# Minibinder variants against ribosomal-protein-serine acetyltransferase

The target is ribosomal-protein-serine acetyltransferase from Bacillota.

Target sequence: MLKGTNIRIRPLEKEDLDCFYLWLQDQTHLGEFMDMQMVYKEQFFELFNKSIGNPSRFYAIIEDKEGKPLGEINFIRVLGSSTTLEIGLLIAEKSARGKGIGTESLRLFVNYLFKTQNIMRIQYKTRVDNIGMKKIGEKIGFQQEAILKKYEFVQGDYRDFYLMAITRDNWKLDE

Starting binder sequence: MFYSGDYNFFRRTFKIYNLIRNAGSGAERAEGLRQLRELIRQSDPFDAEIISDAALSFFAGDPEISAEVRALIEELR

Co-folded model of the target and the binder:
């Protein structure tokens, strides 16, 4: 368990699956930059149960100090670059948004990954109009490396994404 | 706010399955199948198998889509 000032980060467990499923089924939990995908709960549970066997992927729950789930943070090892991880982050609970929880969670997770894994680089992709996520990454030391033009179909169109990255030599372990 | 970096294995995988399932034309289905092919090709061997098996399960109730998905998976092996 990673312990921050306002949050904790722990492995996703089977008891979290109902909550995680509901977050992905509700546009209000996903925010304005990701599409909701309707699927049956059995389909979601089947995919999840298979996915935990992959050693290159890890899912964690962000929770408050009382143990209430607030969101998820995850990584996958990038195919073709064994020293690169890619992160996803969702602050699903509306009451947790706008309070620096995203920044704290990302910082805590990035520090953990660089301290414990033999990696040189951590990256994420975000829509160019997701200003908040770009700023969160910049606060931690991520830099824009590219604009991926028409990268992914989201909300009825192909959207441009930033490729954001931080390297080990630009990573500062402070706090 | 906000936000995520947009990577989420479950959301991305189901998005592609739904693109295939909800296709209103042969062209839309072909685009969905193209994206499924790329998702599998870009995945490590564990995820490639997981995505393939889950796709066959997801489409089991539609014989035409199941056949197309099975053919795609066999081509990639």
């Amino acid at each position: 368990m990673l312990k921050g000032t306002n949050i904790r980060i722990r492995p996703l467990e089977k008891e979290d699956l109902d909550c995680f499923y509901l977050w992905l089924q509700d546009q209000t939990h996903l925010g304005e930059f990701m599409d909701m995908q309707m699927v049956y709960k059995e389909q979601f549970f089947e995919l999840f149960n298979k996915s935990i066997g992959n050693p290159s992927r890890f899912y964690a729950i962000i929770e408050d100090k009382e143990g209430k789930p607030l969101g998820e943070i995850n990584f996958i090892r990038v195919l073709g670059s064994s020293t690169t991880l890619e992160i996803g982050l969702l602050i699903a609970e509306k009451s947790a948004r706008g309070k620096g929880i995203g920044t704290e969670s990302l910082r805590l997770f990035v520090n953990y990954l660089f301290k414990t894994q033999n990696i040189m680089r951590i990256q994420y992709k975000t829509r160019v109009d997701n200003i908040g996520m770009k700023k969160i990454g910049e606060k931690i030391g991520f830099q824009q490396e590219a604009i991926l033009k028409k990268y992914e179909f989201v909300q009825g169109d192909y959207r441009d994404f930033y490729l954001m990255a931080i390297t080990r030599d630009n990573w500062k372990l402070d706090e | 706010m906000f936000y995520s970096g947009d990577y989420n294995f479950f959301r991305r995988t189901f998005k592609i399955y739904n693109l295939i399932r909800n296709a209103g034309s042969g062209a839309e289905r072909a685009e969905g199948l193209r994206q499924l092919r790329e998702l599998i090709r870009q995945s490590d061997p564990f995820d490639a198998e997981i995505i393939s098996d889950a796709a066959l399960s997801f489409f089991a109730g539609d014989p035409e889509i199941s056949a197309e998905v099975r053919a795609l998976i066999e081509e990639l092996r």

All structures and outcomes here are computed predictions, and none has been tested experimentally.

## 1. D6G

The loop swap D6G is predicted to be tolerated, scoring about level with the starting binder, which remains the reference. Glycine keeps the hydrogen bond to target K125, a backbone-to-backbone link that needs no side chain.

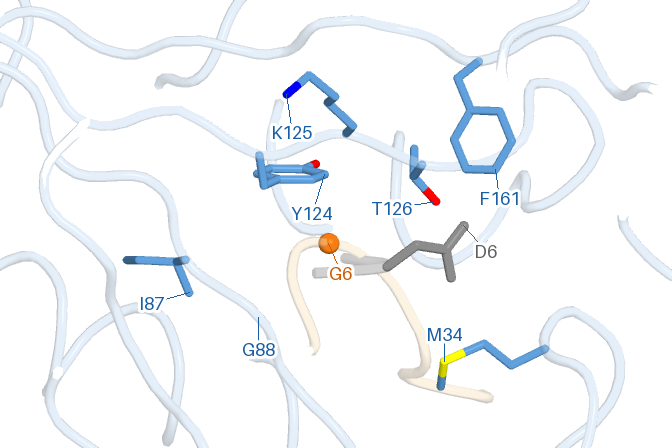
D6G near target Y124, K125 and T126, with the old side chain gray, the new residue orange and the target blue. Only one of the repeated predictions is pictured each time, with dashes for its possible hydrogen bonds; a bond that most other predictions lack is treated as absent in the text.

## 2. Q42K

Predicted affinity is essentially unchanged by Q42K in helix 2, and the swap is not kept. Glutamine and lysine both only graze target L79, so the added charge seems to have little to act on.

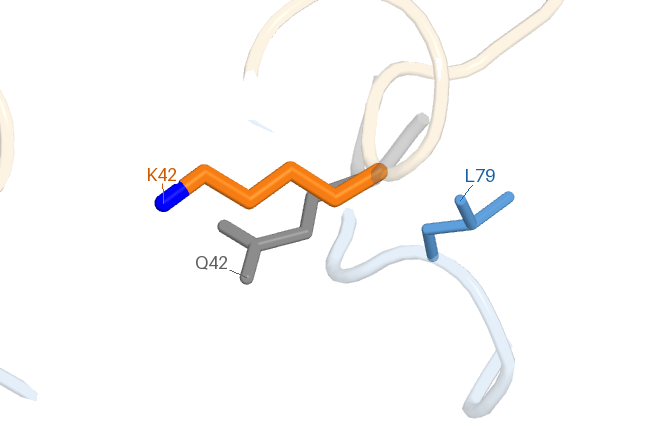
Q42K beside target L79.

## 3. Q42A

Q42A also ties with the reference and is set aside. Alanine makes the same marginal contact with target L79, suggesting that this side chain contributes little to the interface.

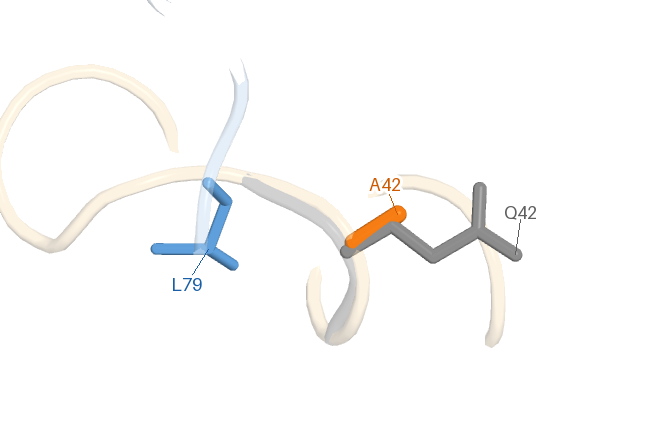
Q42A beside target L79.

## 4. F14Q

With F14Q in helix 1, predicted affinity is far lower, and the reference stands. Phenylalanine lies against target V39, Q43, F44 and L47, whereas glutamine reaches only V39 and L47. A polar amide is probably a poor substitute for a ring in this largely hydrophobic patch.

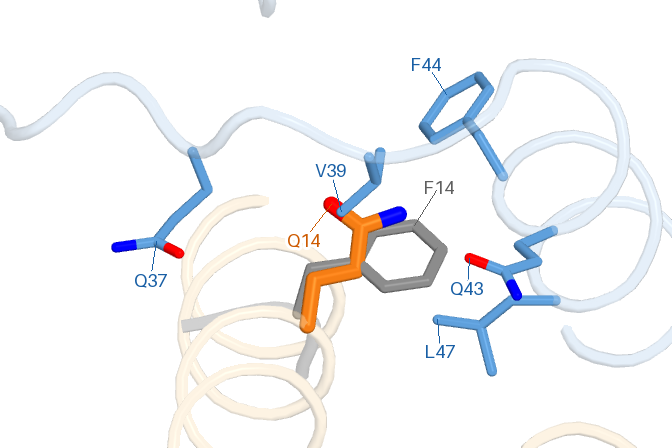
F14Q among target V39, Q43, F44 and L47.

## 5. F14I

F14I is inferior by the score and is dropped. Isoleucine also loses target Q43 and F44, though it costs less than glutamine. Hydrophobicity appears to help without replacing the reach and flat face of the ring.

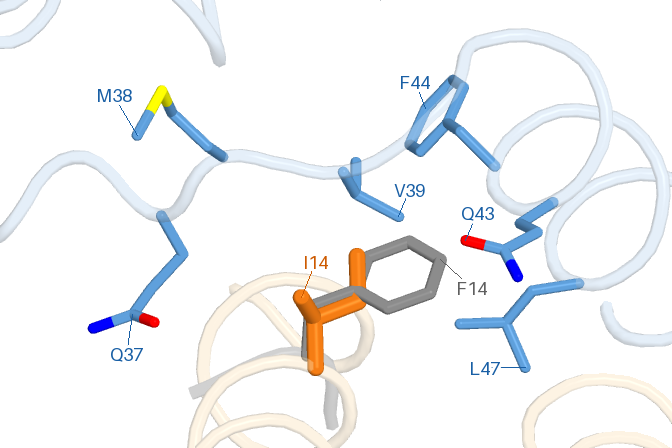
F14I among target V39, Q43, F44 and L47.

## 6. A54L

In helix 3, A54L is predicted to be damaging and is not kept. Alanine scarcely reaches target L47 and K50, while leucine presses against E46 and L47. However, binder S57 loses its hydrogen bond to target E46, and binder F46 leaves target P55, so the added bulk may displace the helix.

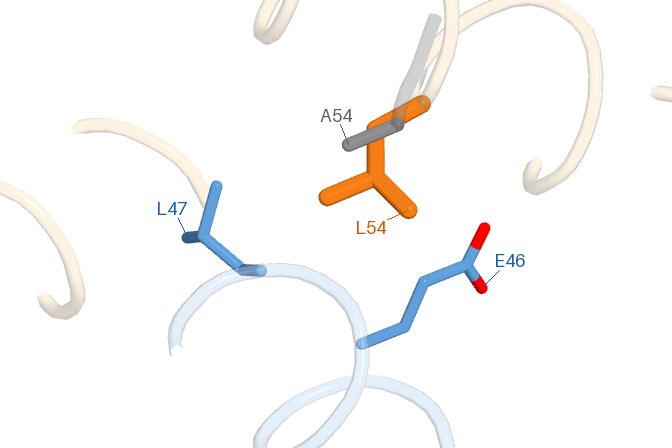
A54L beside target E46 and L47.

## 7. Y7K

The loop swap Y7K lowers predicted affinity, so tyrosine stays. Both side chains rest on target I76 and E86, and the contacts do not explain the loss.

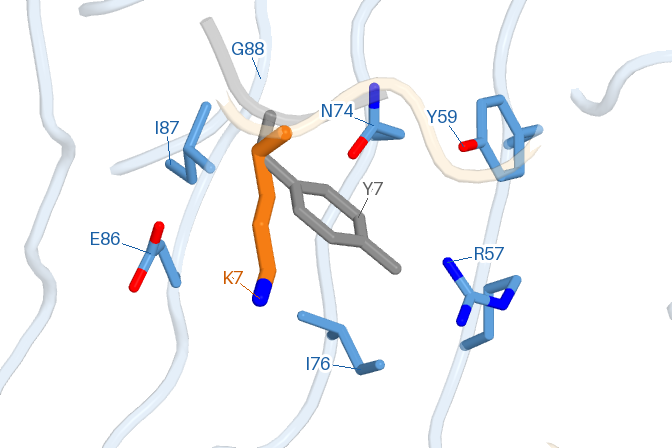
Y7K near target N74, I76 and E86.

## 8. R11I

R11I in helix 1 is superior by the score, and this variant becomes the reference. Arginine lies against target M34 and forms a salt bridge with E152; isoleucine instead meets target L24, L30 and Q37. Covering the leucines plausibly outweighs losing both that bridge and the one from binder K15 to target D35. Binder D6 also gains hydrogen bonds to target T126 and the R127 backbone, which may contribute.

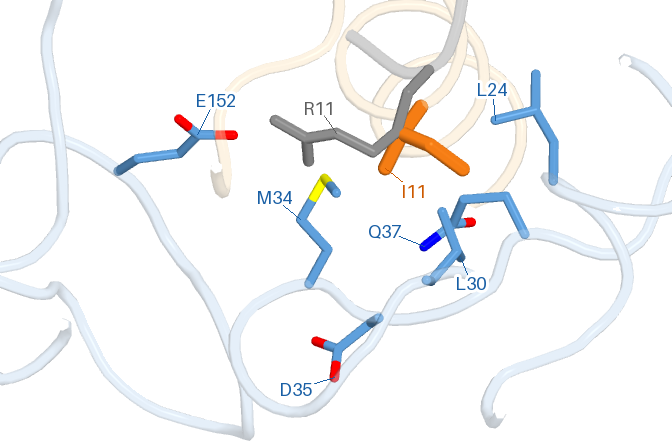
R11I among target L24, L30, M34, Q37 and E152.

## 9. D6A

Against the new reference, D6A makes no clear difference to predicted affinity and is not adopted. Aspartate now hydrogen-bonds to target T126, N130 and the R127 backbone. Alanine instead touches target Y124 and pairs its backbone with that of K125, suggesting that the loop has comparable alternative arrangements.

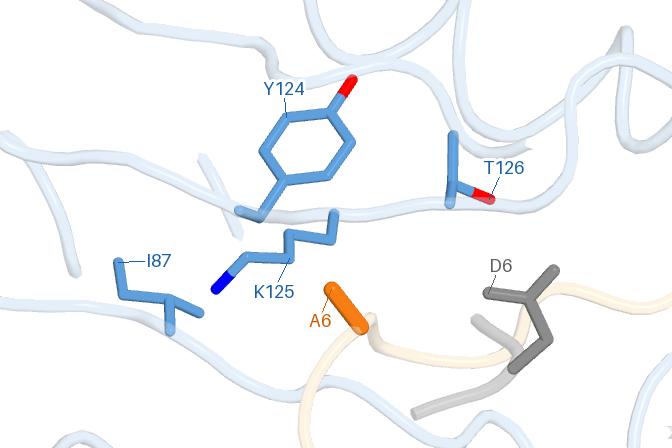
D6A near target Y124, K125 and T126, with the old binder laid onto the new pose.

## 10. S4Y

S4Y, in the same loop, is predicted to be tolerated without benefit, so the reference holds. Serine touches target I91 and hydrogen-bonds to its backbone. Tyrosine gives up that bond but spreads over target G31, F33, I91 and R97, apparently an even trade.

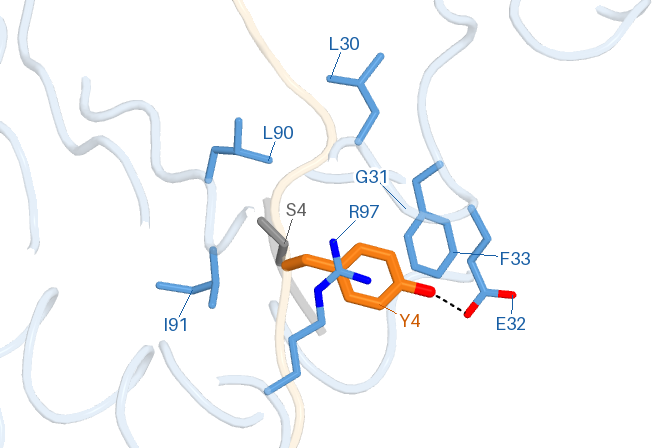
S4Y among target G31, F33, I91 and R97.

## 11. F14Y

Predicted affinity is lower with F14Y, which is discarded. Tyrosine keeps most of phenylalanine's packing and adds hydrogen bonds to the backbone of target Q43 and F44. Binder N18 and R21, though, lose theirs to the backbone of target M38. Making room for the hydroxyl may shift helix 1.

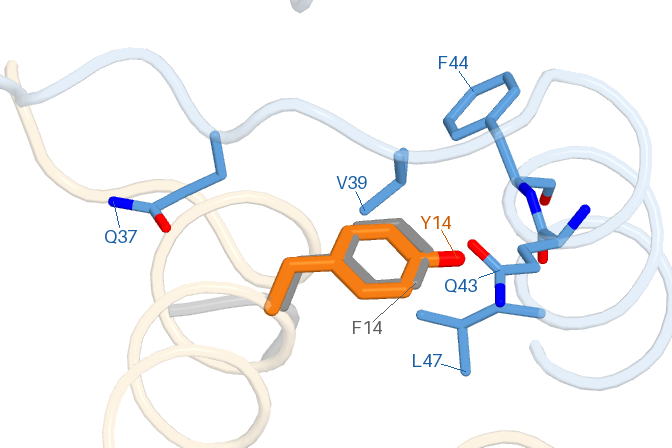
F14Y among target Q37, V39, Q43, F44 and L47.

## 12. F9E

The helix 1 swap F9E is inferior by the score and is not carried forward. Phenylalanine sits against target L47 and R57, while glutamate forms a salt bridge with R57 and a hydrogen bond to target Y59. These polar links probably fail to repay the lost packing and the cost of drawing a charge out of water.

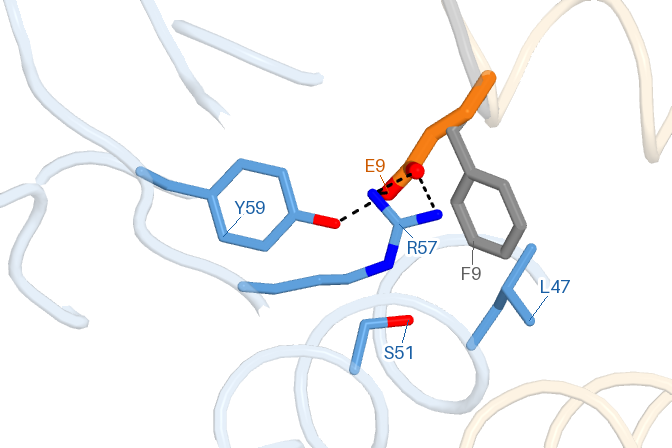
F9E near target L47, R57 and Y59.

## 13. A54V

A54V is predicted to be advantageous and joins R11I in the reference. Where alanine only brushes target L47, valine fits against E46, L47 and K50, and binder S57 keeps its bond to target E46. Valine seems to fill a space that leucine overfills, although leucine was tried before R11I was present.

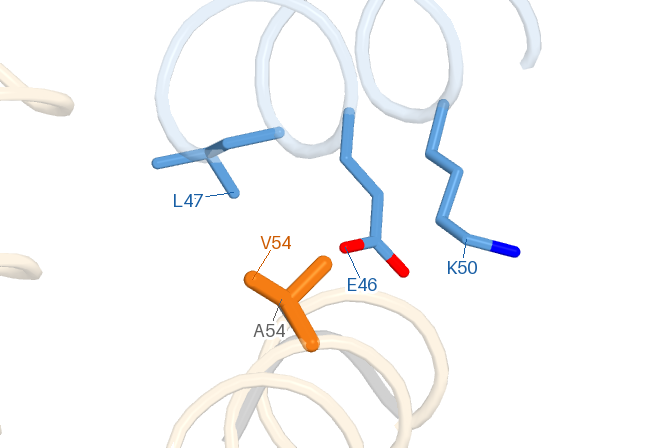
A54V beside target E46, L47 and K50.

## 14. S43F

S43F, in the loop after helix 2, gives lower predicted affinity and is left out. Serine hardly meets target L79, whereas phenylalanine reaches target I76. Meanwhile binder I11 and F14 lose target Q37, and binder R21 loses its bond to target M38. The new contact may come at the expense of how helix 1 sits.

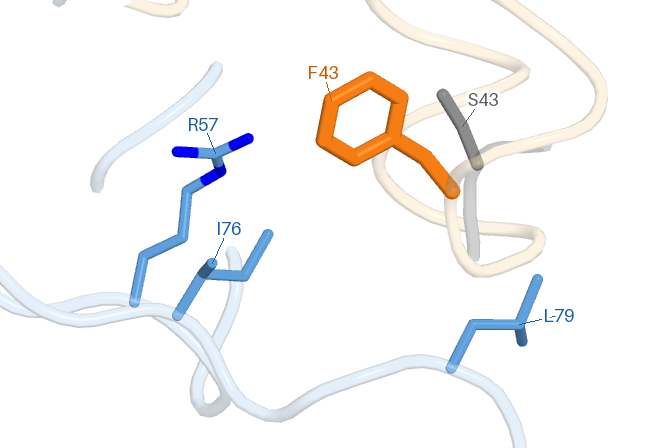
S43F near target R57, I76 and L79.

## 15. I50P

I50P in helix 3 is predicted to be damaging, so isoleucine remains. Both residues contact target K50. Binder D53 gains a salt bridge to that lysine, but binder V54 loses touch with it. Proline lacks the backbone NH that helical hydrogen bonding needs and may distort this stretch.

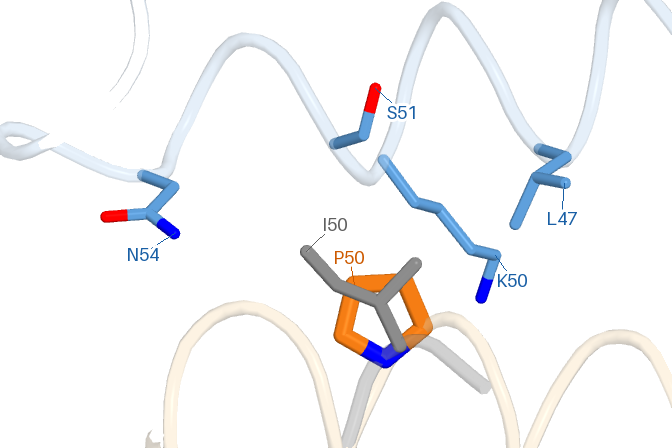
I50P near target L47, K50, S51 and N54.

## 16. I11K

By the score, I11K is far inferior to the reference, which is retained. Lysine abandons target L24, L30 and Q37 for M34 and D35. Arginine also misses the leucines, which supports the inference that this position is better served by a hydrophobic side chain than by a long, charged one.

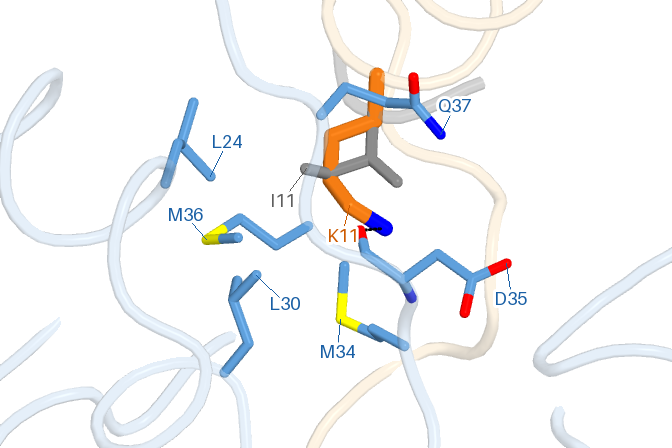
I11K among target L24, L30, M34, D35 and Q37.

## 17. D47S

Predicted affinity is lower with D47S in helix 3, and aspartate is kept. Serine preserves the hydrogen bond to target N54 but replaces the salt bridge to target R57 with a hydrogen bond. Binder D44 also loses its bond to target N54. The negative charge likely helps secure this polar cluster.

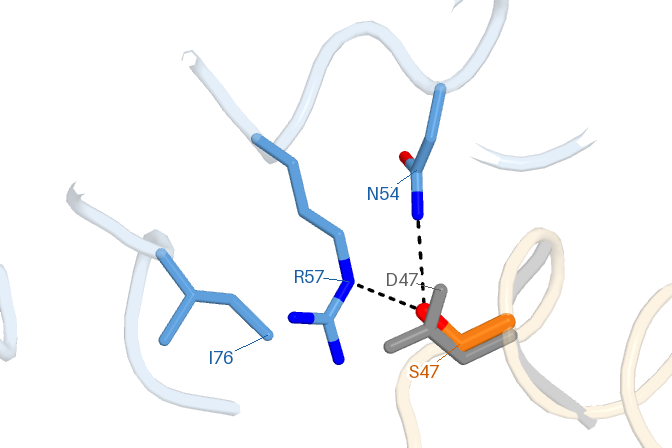
D47S near target N54 and R57.

## 18. F9L

F9L is predicted to be damaging and is not adopted. Leucine keeps target L47 and R57 and adds S51, so the local contacts offer no clear explanation. Farther away, the backbones of binder S4 and G5 lose their hydrogen bonds to target N130 and L89, respectively, which may matter.

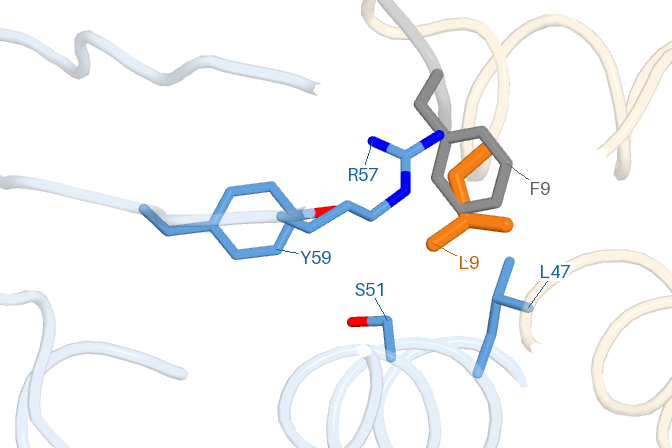
F9L near target L47, S51, R57 and Y59.

## Final design

The best design carries R11I and A54V. Its predicted affinity is far higher than that of the starting binder, and its interface is modelled with confidence.

Final binder sequence: MFYSGDYNFFIRTFKIYNLIRNAGSGAERAEGLRQLRELIRQSDPFDAEIISDVALSFFAGDPEISAEVRALIEELR

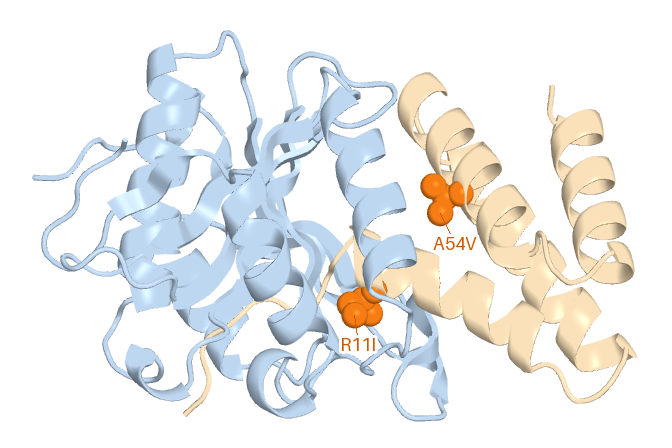
The final complex, with the target pale blue, the binder pale orange and the R11I and A54V side chains as orange spheres.

## What this target wants from a binder

The predictions favor a hydrophobic face on binder helix 1. Isoleucine at position 11 covers target L24 and L30, and phenylalanine outperforms every replacement tried at positions 9 and 14, both beside target L47. Binder F10 also lies in this hydrophobic region, though no variant tests it. On helix 3, the predictions favor a compact valine at position 54 and an aspartate at 47 to pair with target R57. Binder positions 4, 6 and 42 accept the swaps tried without gain.

Swaps to avoid are those that put a positive charge at binder position 11, remove the ring at 7, 9 or 14, add a hydroxyl at 14, place bulky residues at 43 or 54, or introduce proline at 50. A new hydrogen bond or packing contact does not ensure higher predicted affinity, especially when contacts elsewhere are lost with it.